# Substitutions in a nanobody against a Fulvivirga nuclease

The target is an SNase-like nuclease from Fulvivirga.

Target sequence: MFSLLFTILLLFGDGSTSGTFSAKVIKVVDGNTIEVHNSDKEVVLLLLNGVDCPEPGQPAADHAKAFTEKMVLKKKVTIVLHGKDRWGNKLATVLLNGGTNLNHELVKSGLAWAHPSADKTVVSFQEEAKANKLGLWQTEDPTPPWVYKRQQTMMAPKGR

Starting nanobody, numbered sequentially along the chain: QVQLVESGGGSVQPGGSLRLSCVVSGYDLDDYFHGWFRQVPGKGLEWVSGIIVSKGFTYYADSVKGRFTISQDNAKNTVYLQMNSLKPEDTAMYYCAAFDYDYRGDDGDDYWGKGTQVTVSS

Here is the predicted structure of the unmutated complex.
């Protein structure tokens, strides 16, 4: 009954854009990007919903990555899916044991911006971090990551 | 058929003011990050300011914070940059841009205007 098992897998193991599941964090790619093992041991790449950490090469990028590693690397967490972005990347909230929200803690610590799509709660955490001059907000020139990435692309030598 | 058209550049004395306009056609202002960039001949492109129209979120480079104000008028499909207390170092070609602000920063549709010159000198 191989086709029946395949059908069952498609019904339960699909790439659902919503849902909640437990997973083990196996890799932190950057402050707001992680790889996890789901219950089937498949590697799933997740972006943190509503927040954006510094890009590689920006000030504090290594600090944001290290913060996420300390919080979740090699730990079992609860993943709450929020769907996908326009490019198909899965967006998630990451909850630790005890209910600590990684997405929120990054912004509260001044290690991430509230993403342009963020809700009012995340925005209020950013404003608090700014007021307290935490992390990113200590610098005089905190370029948003989505601007920084385009600056690097647009400033590359052209015509060579 | 997307177009961004800047206007409002010109020459002013130090301490003066100018208001740049970026009139947009071919898409909804709510769908993109809108920014102002500037370039001095022989130097790289420098980000100045940006706005997420759907949220009213504004962003400024430290070099212009407190002097420049970005805003929008959705009825006119226009983004503005009010530039006050202008300094000689603000002299540059100013470009309006619209681009995707997704998490991965992949190649989405990015649109640029032709630029408008701002010159600050005595």
């Amino acid at each position: 009954m191989f086709s029946l098992l395949f059908t069952i897998l498609l019904l339960f193991g699909d790439g659902s854009t919503s849902g909640t599941f437990s997973a083990k964090v196996i890799k932190v790619v950057d402050g707001n990007t992680i790889e996890v093992h789901n219950s089937d041991k498949e590697v799933v790449l997740l972006l943190l919903n509503g927040v954006d950490c510094p890009e590689p090469g920006q000030p504090a990028a290594d600090h944001a990555k290290a913060f996420t590693e300390k919080m979740v690397l090699k730990k079992k967490v609860t993943i709450v899916l929020h769907g996908k972005d326009r490019w198909g990347n899965k967006l998630a909230t990451v909850l630790l044991n005890g209910g600590t929200n990684l997405n929120h803690e990054l912004v509260k610590s001044g290690l991430a911006w509230a993403h342009p799509s963020a809700d009012k709660t995340v925005v209020s955490f950013q404003e608090e971090a700014k007021a307290n001059k935490l992390g990113l907000w200590q610098t005089e020139d905190p370029t948003p990551p989505w601007v920084y990435k385009r600056q690097q692309t647009m400033m590359a030598p052209k015509g060579r | 058929q997307v177009q961004l058209v800047e206007s409002g550049g010109g020459s002013v004395q130090p301490g003066g003011s100018l208001r740049l306009s970026c009139v947009v056609s071919g898409y909804d202002l709510d769908d993109y990050f809108h920014g102002w960039f500037r370039q001095v001949p022989g130097k790289g492109l420098e980000w100045v300011s940006g706005i997420i129209v759907s949220k009213g979120f504004t962003y400024y480079a430290d070099s212009v914070k407190g002097r420049f104000t970005i805003s929008q008028d959705n009825a006119k499909n226009t983004v503005y940059l009010q530039m006050n207390s202008l300094k000689p170092e603000d002299t540059a070609m100013y470009y309006c841009a619209a681009f995707d602000y997704d998490y991965r920063g992949d190649d989405g549709d990015d649109y640029w205007g032709k630029g408008t010159q701002v010159t600050v000198s005595s």

All structures and effects on binding described here are computed predictions, not measurements.

## 1. Y101E

The CDR3 substitution Y101E is predicted to be harmful relative to the starting nanobody. Binder Tyr101 rests against the target loop residues His115 and Pro116, and its backbone hydrogen-bonds to His115. The mutant cannot be placed reliably, so its contacts are unknown. Glutamate keeps the backbone groups, which suggests that the cost lies in trading a broad ring for a charge. The starting design remains the current lead.

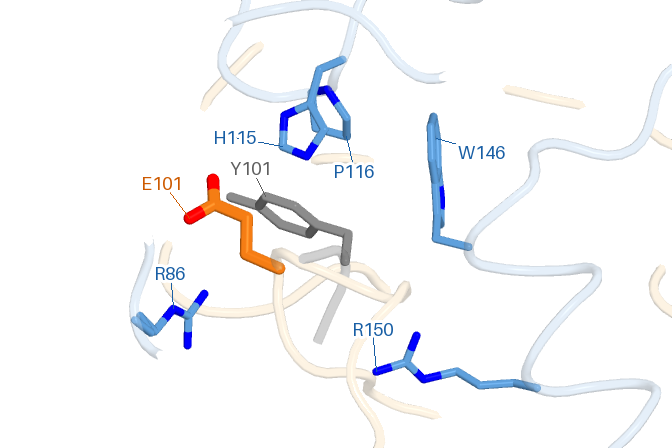
Y101E is overlaid on the earlier pose near target His115, Pro116 and Trp146, with the old side chain gray, the new one orange and target residues blue. Throughout, dashed lines are the polar contacts of just the one model drawn; a bond that most other predictions lack is treated as absent in the text.

## 2. F99D+D100S+R104A

The mutant F99D+D100S+R104A is predicted to bind worse than the current lead and is set aside. In CDR3, Phe99 lies against target Arg150, Asp100 forms a salt bridge with target Arg86, and Arg104 touches target Leu47 and Asn89. All three replacements are smaller and may give up these contacts, but no dependable complex emerges and the effects cannot be separated.

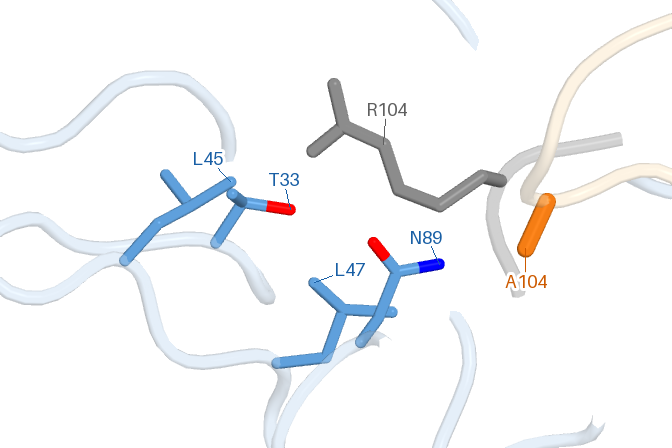
R104A is overlaid on the earlier pose beside target Leu47 and Asn89.

## 3. F99G

On its own, F99G is predicted to destabilize the complex, so Phe99 stays. Glycine removes the ring that meets Arg150 on a target helix, and the mutant's placement becomes uncertain. Lost packing and a more flexible CDR3 base are both plausible causes.

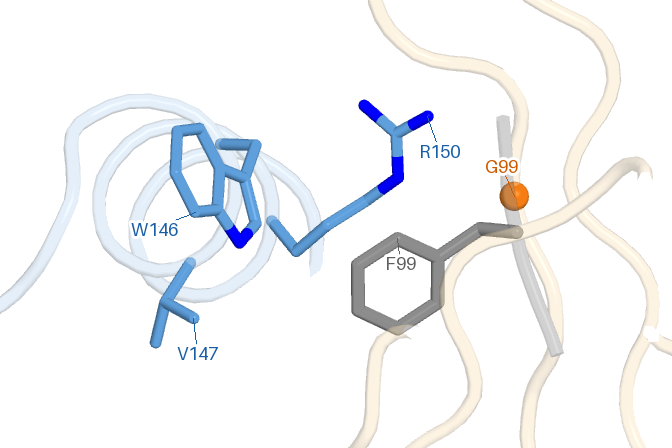
F99G is shown with target Trp146, Val147 and Arg150.

## 4. Y59S+F99Y+D100E

Together, Y59S+F99Y+D100E are predicted to be harmful, and none is kept. Serine removes the CDR2 ring that covers target Pro144. The CDR3 changes look conservative, adding a hydroxyl near target Arg150 and lengthening the acid paired with target Arg86. Without a trustworthy model of the mutant, any of the three could be responsible.

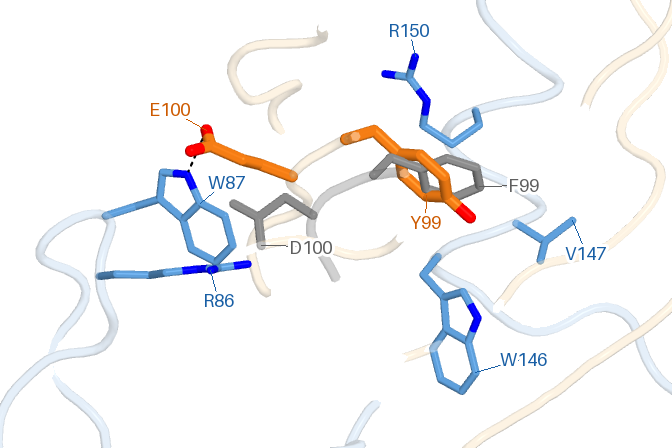
D100E and F99Y appear among target Arg86, Trp87 and Arg150.

## 5. F99E+D102N+D106G

With F99E+D102N+D106G, the nanobody is predicted to bind worse, and the current lead stands. Binder Asp102 touches target Trp87 and lies near the like charge of target Asp85, so a neutral amide might ease repulsion. Binder Asp106 only grazes the target. Any relief may be outweighed by losing the binder's Phe99 ring, although the mutant's binding mode is unresolved.

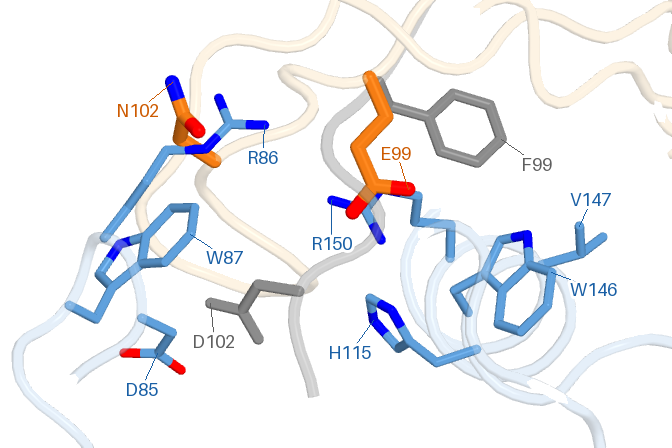
D102N and F99E are overlaid on the earlier pose near target Asp85, Trp87 and Arg150.

## 6. F99W+D100E+G105R

The combination F99W+D100E+G105R is predicted to destabilize the complex and is dropped. It enlarges three CDR3 residues that meet target Arg150, Arg86 and Lys149, respectively. Binder Gly105 reaches that lysine through a backbone hydrogen bond, and arginine would bring both bulk and a like charge. Crowding and repulsion remain conjectures, since no reliable arrangement is found.

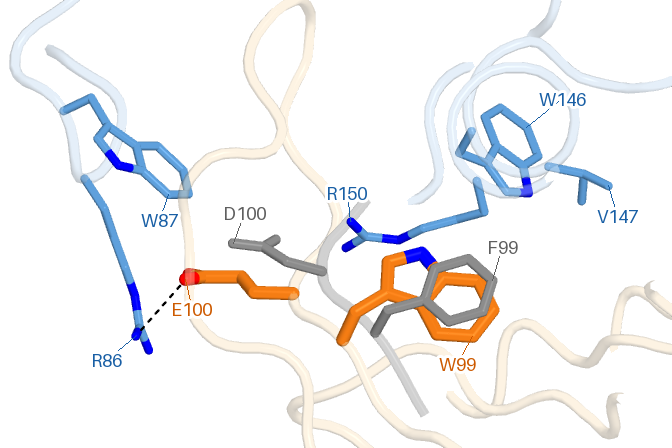
D100E and F99W are shown with target Arg86, Trp146 and Arg150.

## 7. K55N+D102Y+Y103K

K55N+D102Y+Y103K is predicted to be harmful, leaving the current lead unchanged. Binder Lys55 is peripheral and Asp102 adjoins target Trp87. Binder Tyr103 nestles among target Leu47, Asn49, Leu91 and His115, with a hydrogen bond to the backbone of target Gly50. Losing this fit or adding a neighboring ring could be costly, but the mutant's geometry is too uncertain to tell.

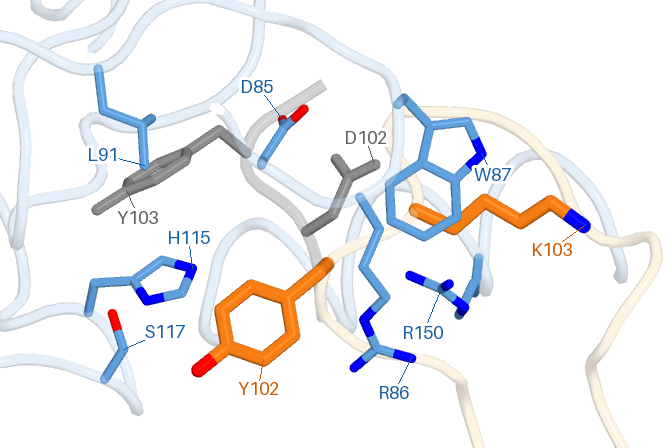
Y103K and D102Y are overlaid on the earlier pose near target Asp85, Trp87, Leu91 and His115.

## 8. Y103R

Y103R is predicted to be harmless, with binding about unchanged. Binder Arg103 gives up the tyrosine's packing but forms salt bridges with target Asp30 and Glu55 and a hydrogen bond with target Thr33. Framework Lys65 also pairs with target Asp141. The target offers both nonpolar and acidic partners near this part of CDR3, and the new contacts apparently compensate for the old. The current lead keeps tyrosine.

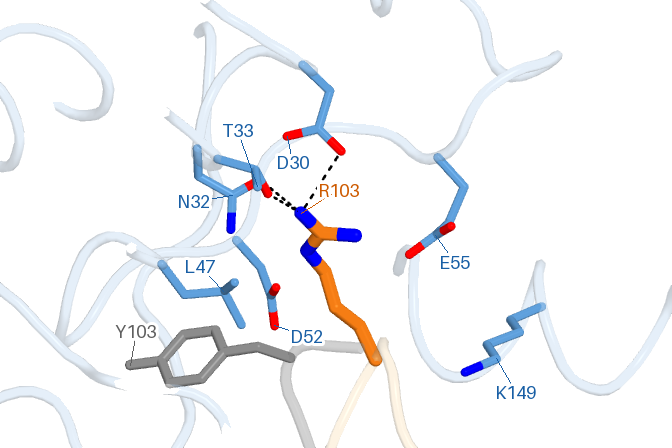
Y103R is shown with target Asp30, Thr33, Leu47 and Glu55.

## 9. R104G+G105S+D107P

The mutant R104G+G105S+D107P is predicted to bind better and becomes the current lead. Binder Gly104 largely surrenders the arginine's contacts. Binder Ser105 keeps the backbone bond to target Lys149, while also touching target Trp87 and hydrogen-bonding to target Arg150. Binder Pro107 lies against Lys149, Arg150 and Thr153 of the target helix, where aspartate has no steady partner.

Elsewhere, binder Phe99 reaches target Trp146, and Tyr103 bonds to the target backbone at Leu48 and Val51. Glycine permits unusual turns and proline restricts the chain, so the three substitutions may jointly shape a better-fitting loop.

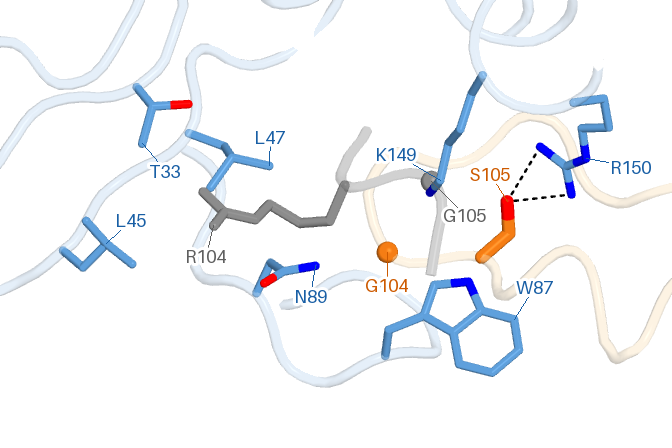
R104G and G105S appear with target Leu47, Trp87, Lys149 and Arg150.

## 10. F33L+F99I+D110N

F33L+F99I+D110N is predicted to destabilize the complex severely and is discarded. In the current lead, CDR1 Phe33 covers target Trp146 and Val147, CDR3 Phe99 meets target Trp146 and Arg150, and CDR3 Asp110 forms a salt bridge with that arginine. Removing two rings and a charge probably loosens the hold on this helix, though the mutant yields no credible structure to confirm it.

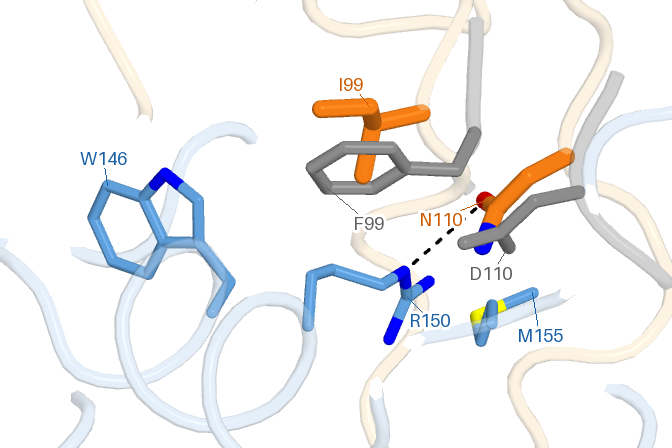
D110N and F99I are shown near target Trp146, Arg150 and Met155.

## 11. F33A+F99R+Y103F

Carrying F33A+F99R+Y103F, the nanobody is predicted to bind far worse, and the current lead is retained. Alanine strips the binder's ring from target Trp146 and Val147, arginine would put a like charge beside target Arg150, and phenylalanine lacks the hydroxyl that can bond to the target backbone. Each is a possible liability in a mutant that cannot be positioned with confidence.

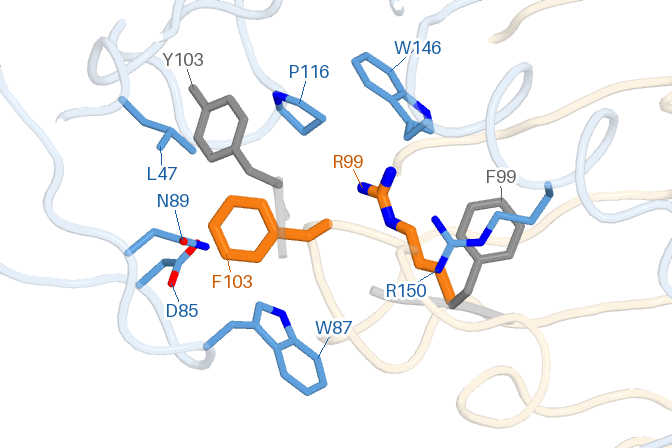
Y103F and F99R are overlaid on the earlier pose near target Leu47, Trp146 and Arg150.

## 12. K55S+F57V+Y103H

The substitutions K55S+F57V+Y103H are predicted to be helpful, and all enter the current lead. In CDR2, neither Ser55 nor Val57 has a lasting partner, so the contact of Phe57 with target Val123 disappears. Binder His103 keeps the contact with target Leu47 and the backbone bond to target Lys149, touches target Asn32 and hydrogen-bonds to target Asp52.

Binder Tyr32 gains a hydrogen bond to target Arg86, while binder Tyr101 loses its bond to target His115 and Pro107 leaves target Thr153. A compact polar ring may suit the acidic patch, but these mixed changes do not single out a cause.

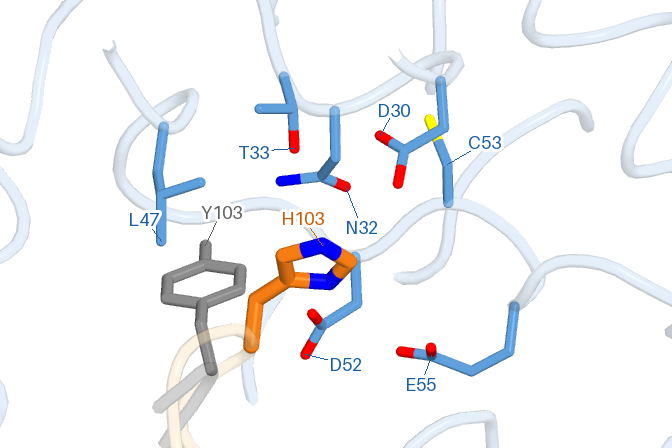
Y103H is shown with target Asn32, Leu47 and Asp52.

## 13. I52V

I52V is predicted to stabilize the complex and is carried forward. This CDR2 side chain becomes one carbon shorter yet still rests on target Pro116. Binder Tyr101 recovers its backbone bond to target His115 and touches target Ser117, while binder Asp102 meets target Asp85. In exchange, binder Phe99 and Tyr101 leave target Trp146, and the bond from Tyr32 to target Arg86 lapses. The benefit seems indirect, with valine perhaps leaving room for CDR3 to settle.

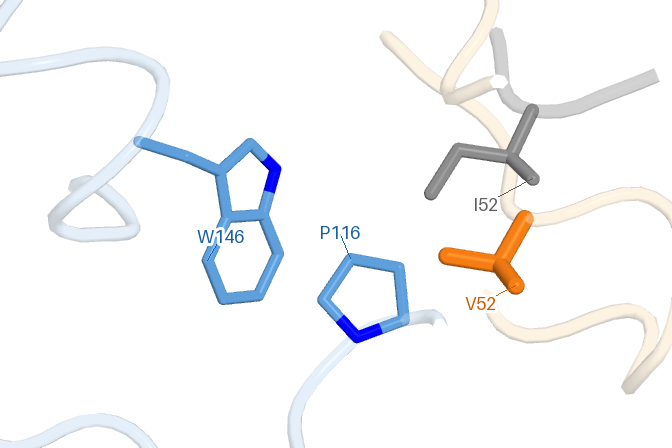
I52V appears beside target Pro116 and Trp146.

## 14. H103F+G104W+D106G

The mutant H103F+G104W+D106G is predicted to bind worse than the current lead and is not adopted. Whereas binder His103 sits on target Leu47, Phe103 merely brushes target Trp87 and Arg150. Binder Trp104 finds target Lys149, but Gly106 has no consistent contact. Binder Tyr101 and Pro107 also part from target Ser117 and Arg150, respectively. The added aromatic surface apparently fails to repay a rearranged loop.

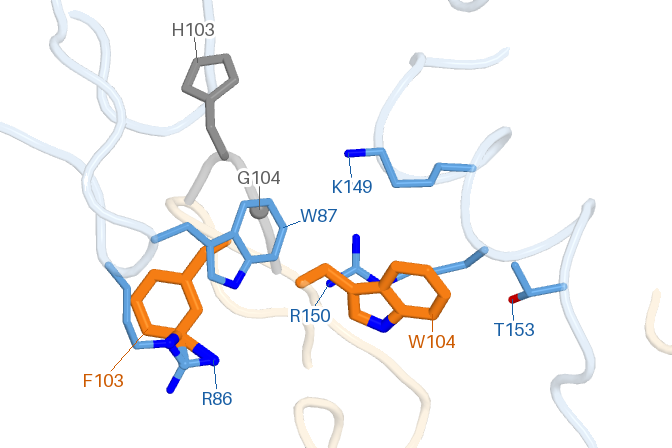
H103F and G104W are shown near target Trp87, Lys149 and Arg150, with the old binder overlaid on the new pose.

## 15. F99Y+Y101M+H103N

F99Y+Y101M+H103N is predicted to be very harmful, so the current lead stays. Binder Tyr99 meets target Trp146 and Arg150, and Met101 keeps the backbone bond to target His115 but no longer packs against it. Binder Asn103 abandons target Leu47 for target Asp85, Arg86 and Trp87. Meanwhile, the binder's unchanged Asp100 loses both its salt bridge to target Arg86 and its backbone bond to target Arg150. Although new contacts form, this reorganization of CDR3 likely costs more than they supply.

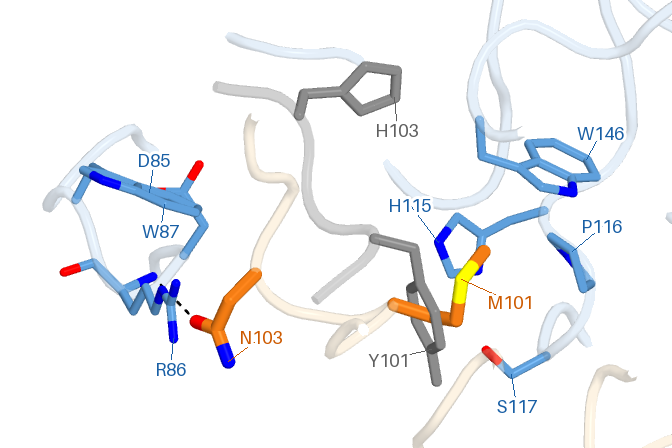
H103N and Y101M are shown near target Arg86, Trp87, His115 and Pro116, with the old binder overlaid on the new pose.

## 16. F99L+D100N

The pair F99L+D100N is predicted to stabilize the complex and joins the current lead. Binder Leu99 keeps the contact with target Arg150 and adds target Val147. Binder Asn100 replaces the salt bridge to target Arg86 with a hydrogen bond and retains its backbone bond to Arg150. Binder Asp31, Tyr59 and Tyr101 gain contacts with target Arg86, Trp113 and Trp146, respectively. Leucine may fit the helix more closely while the amide preserves the polar links, but neither substitution is tested alone.

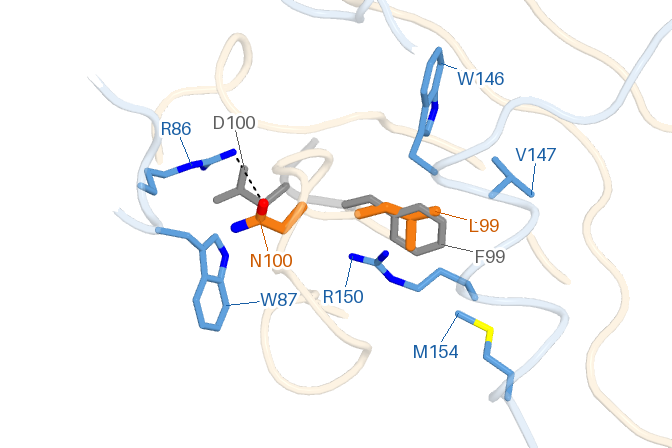
D100N and F99L appear with target Arg86, Val147 and Arg150.

## 17. F33P+P107D

With F33P+P107D, the nanobody is predicted to bind far worse, and neither substitution is kept. Binder Pro33 touches target Pro116 and Trp146 but lacks the phenylalanine's contact with target Val147. Binder Asp107 meets target Trp87, whereas proline skims the target helix. The whole nanobody shifts, gaining some CDR1 and CDR2 contacts, while Tyr59 loses a hydrogen bond to target Gln126 and Tyr101 separates from target His115. The Phe33 ring may help set the binding orientation, although the CDR3 change could also contribute.

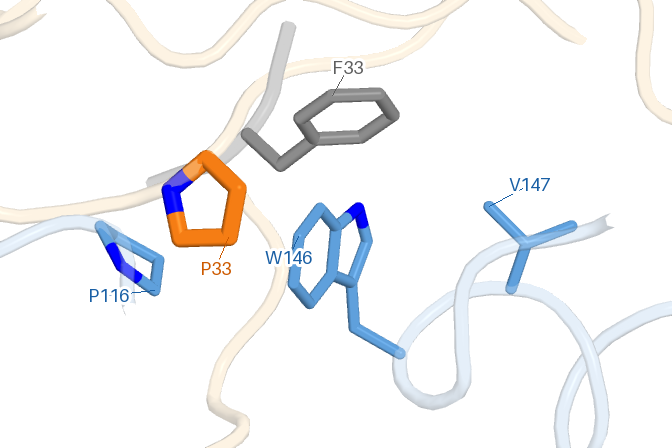
F33P is shown with target Pro116, Trp146 and Val147.

## The resulting design

The best design is mutant 16, which carries I52V+K55S+F57V+F99L+D100N+Y103H+R104G+G105S+D107P. It is predicted to bind far better than the starting nanobody, and its interface is modelled with confidence.

Final sequence: QVQLVESGGGSVQPGGSLRLSCVVSGYDLDDYFHGWFRQVPGKGLEWVSGIVVSSGVTYYADSVKGRFTISQDNAKNTVYLQMNSLKPEDTAMYYCAALNYDHGSDPGDDYWGKGTQVTVSS

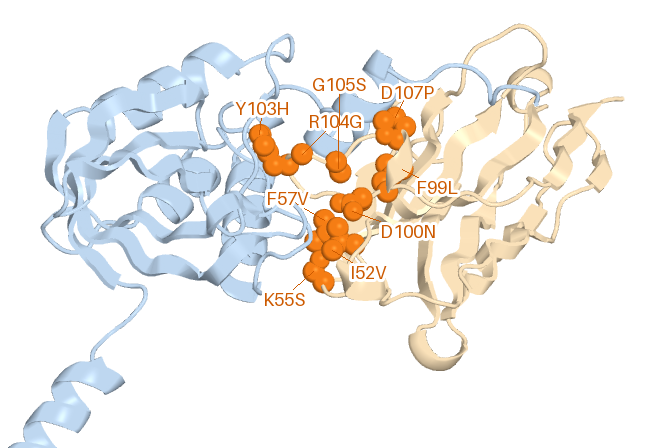
The whole final complex is shown with the target pale blue, the binder pale orange and the side chains that differ from the start as orange spheres.

## What the predictions favor

The predictions favor a nonpolar surface against the target stretch from Pro144 to Met154, supplied by binder Phe33, Tyr59 and Leu99 and by framework Phe37, Trp47 and Trp112. They also favor polar partners for two target arginines: binder Asp31, Asn100 and Asp102 engage Arg86, while binder Ser105, Asp110 and the Asn100 backbone engage Arg150. A charge at binder position 100 appears dispensable, at least alongside Leu99.

At target His115 and Pro116, the preferred binder residues are tyrosine at 101 and a compact valine at 52. Binder position 103 accommodates tyrosine, arginine or histidine, all planar groups able to donate hydrogen bonds, and the following loop does well with Gly104, Ser105 and Pro107 as a set.

The clearest binder substitutions to avoid are glutamate at 101 and glycine at 99, each predicted to be harmful alone. Removing the ring at 33, placing a charge at 99, using phenylalanine at 103, or introducing tryptophan at 104 or arginine at 105 also looks unfavorable, though that evidence comes only from combined substitutions.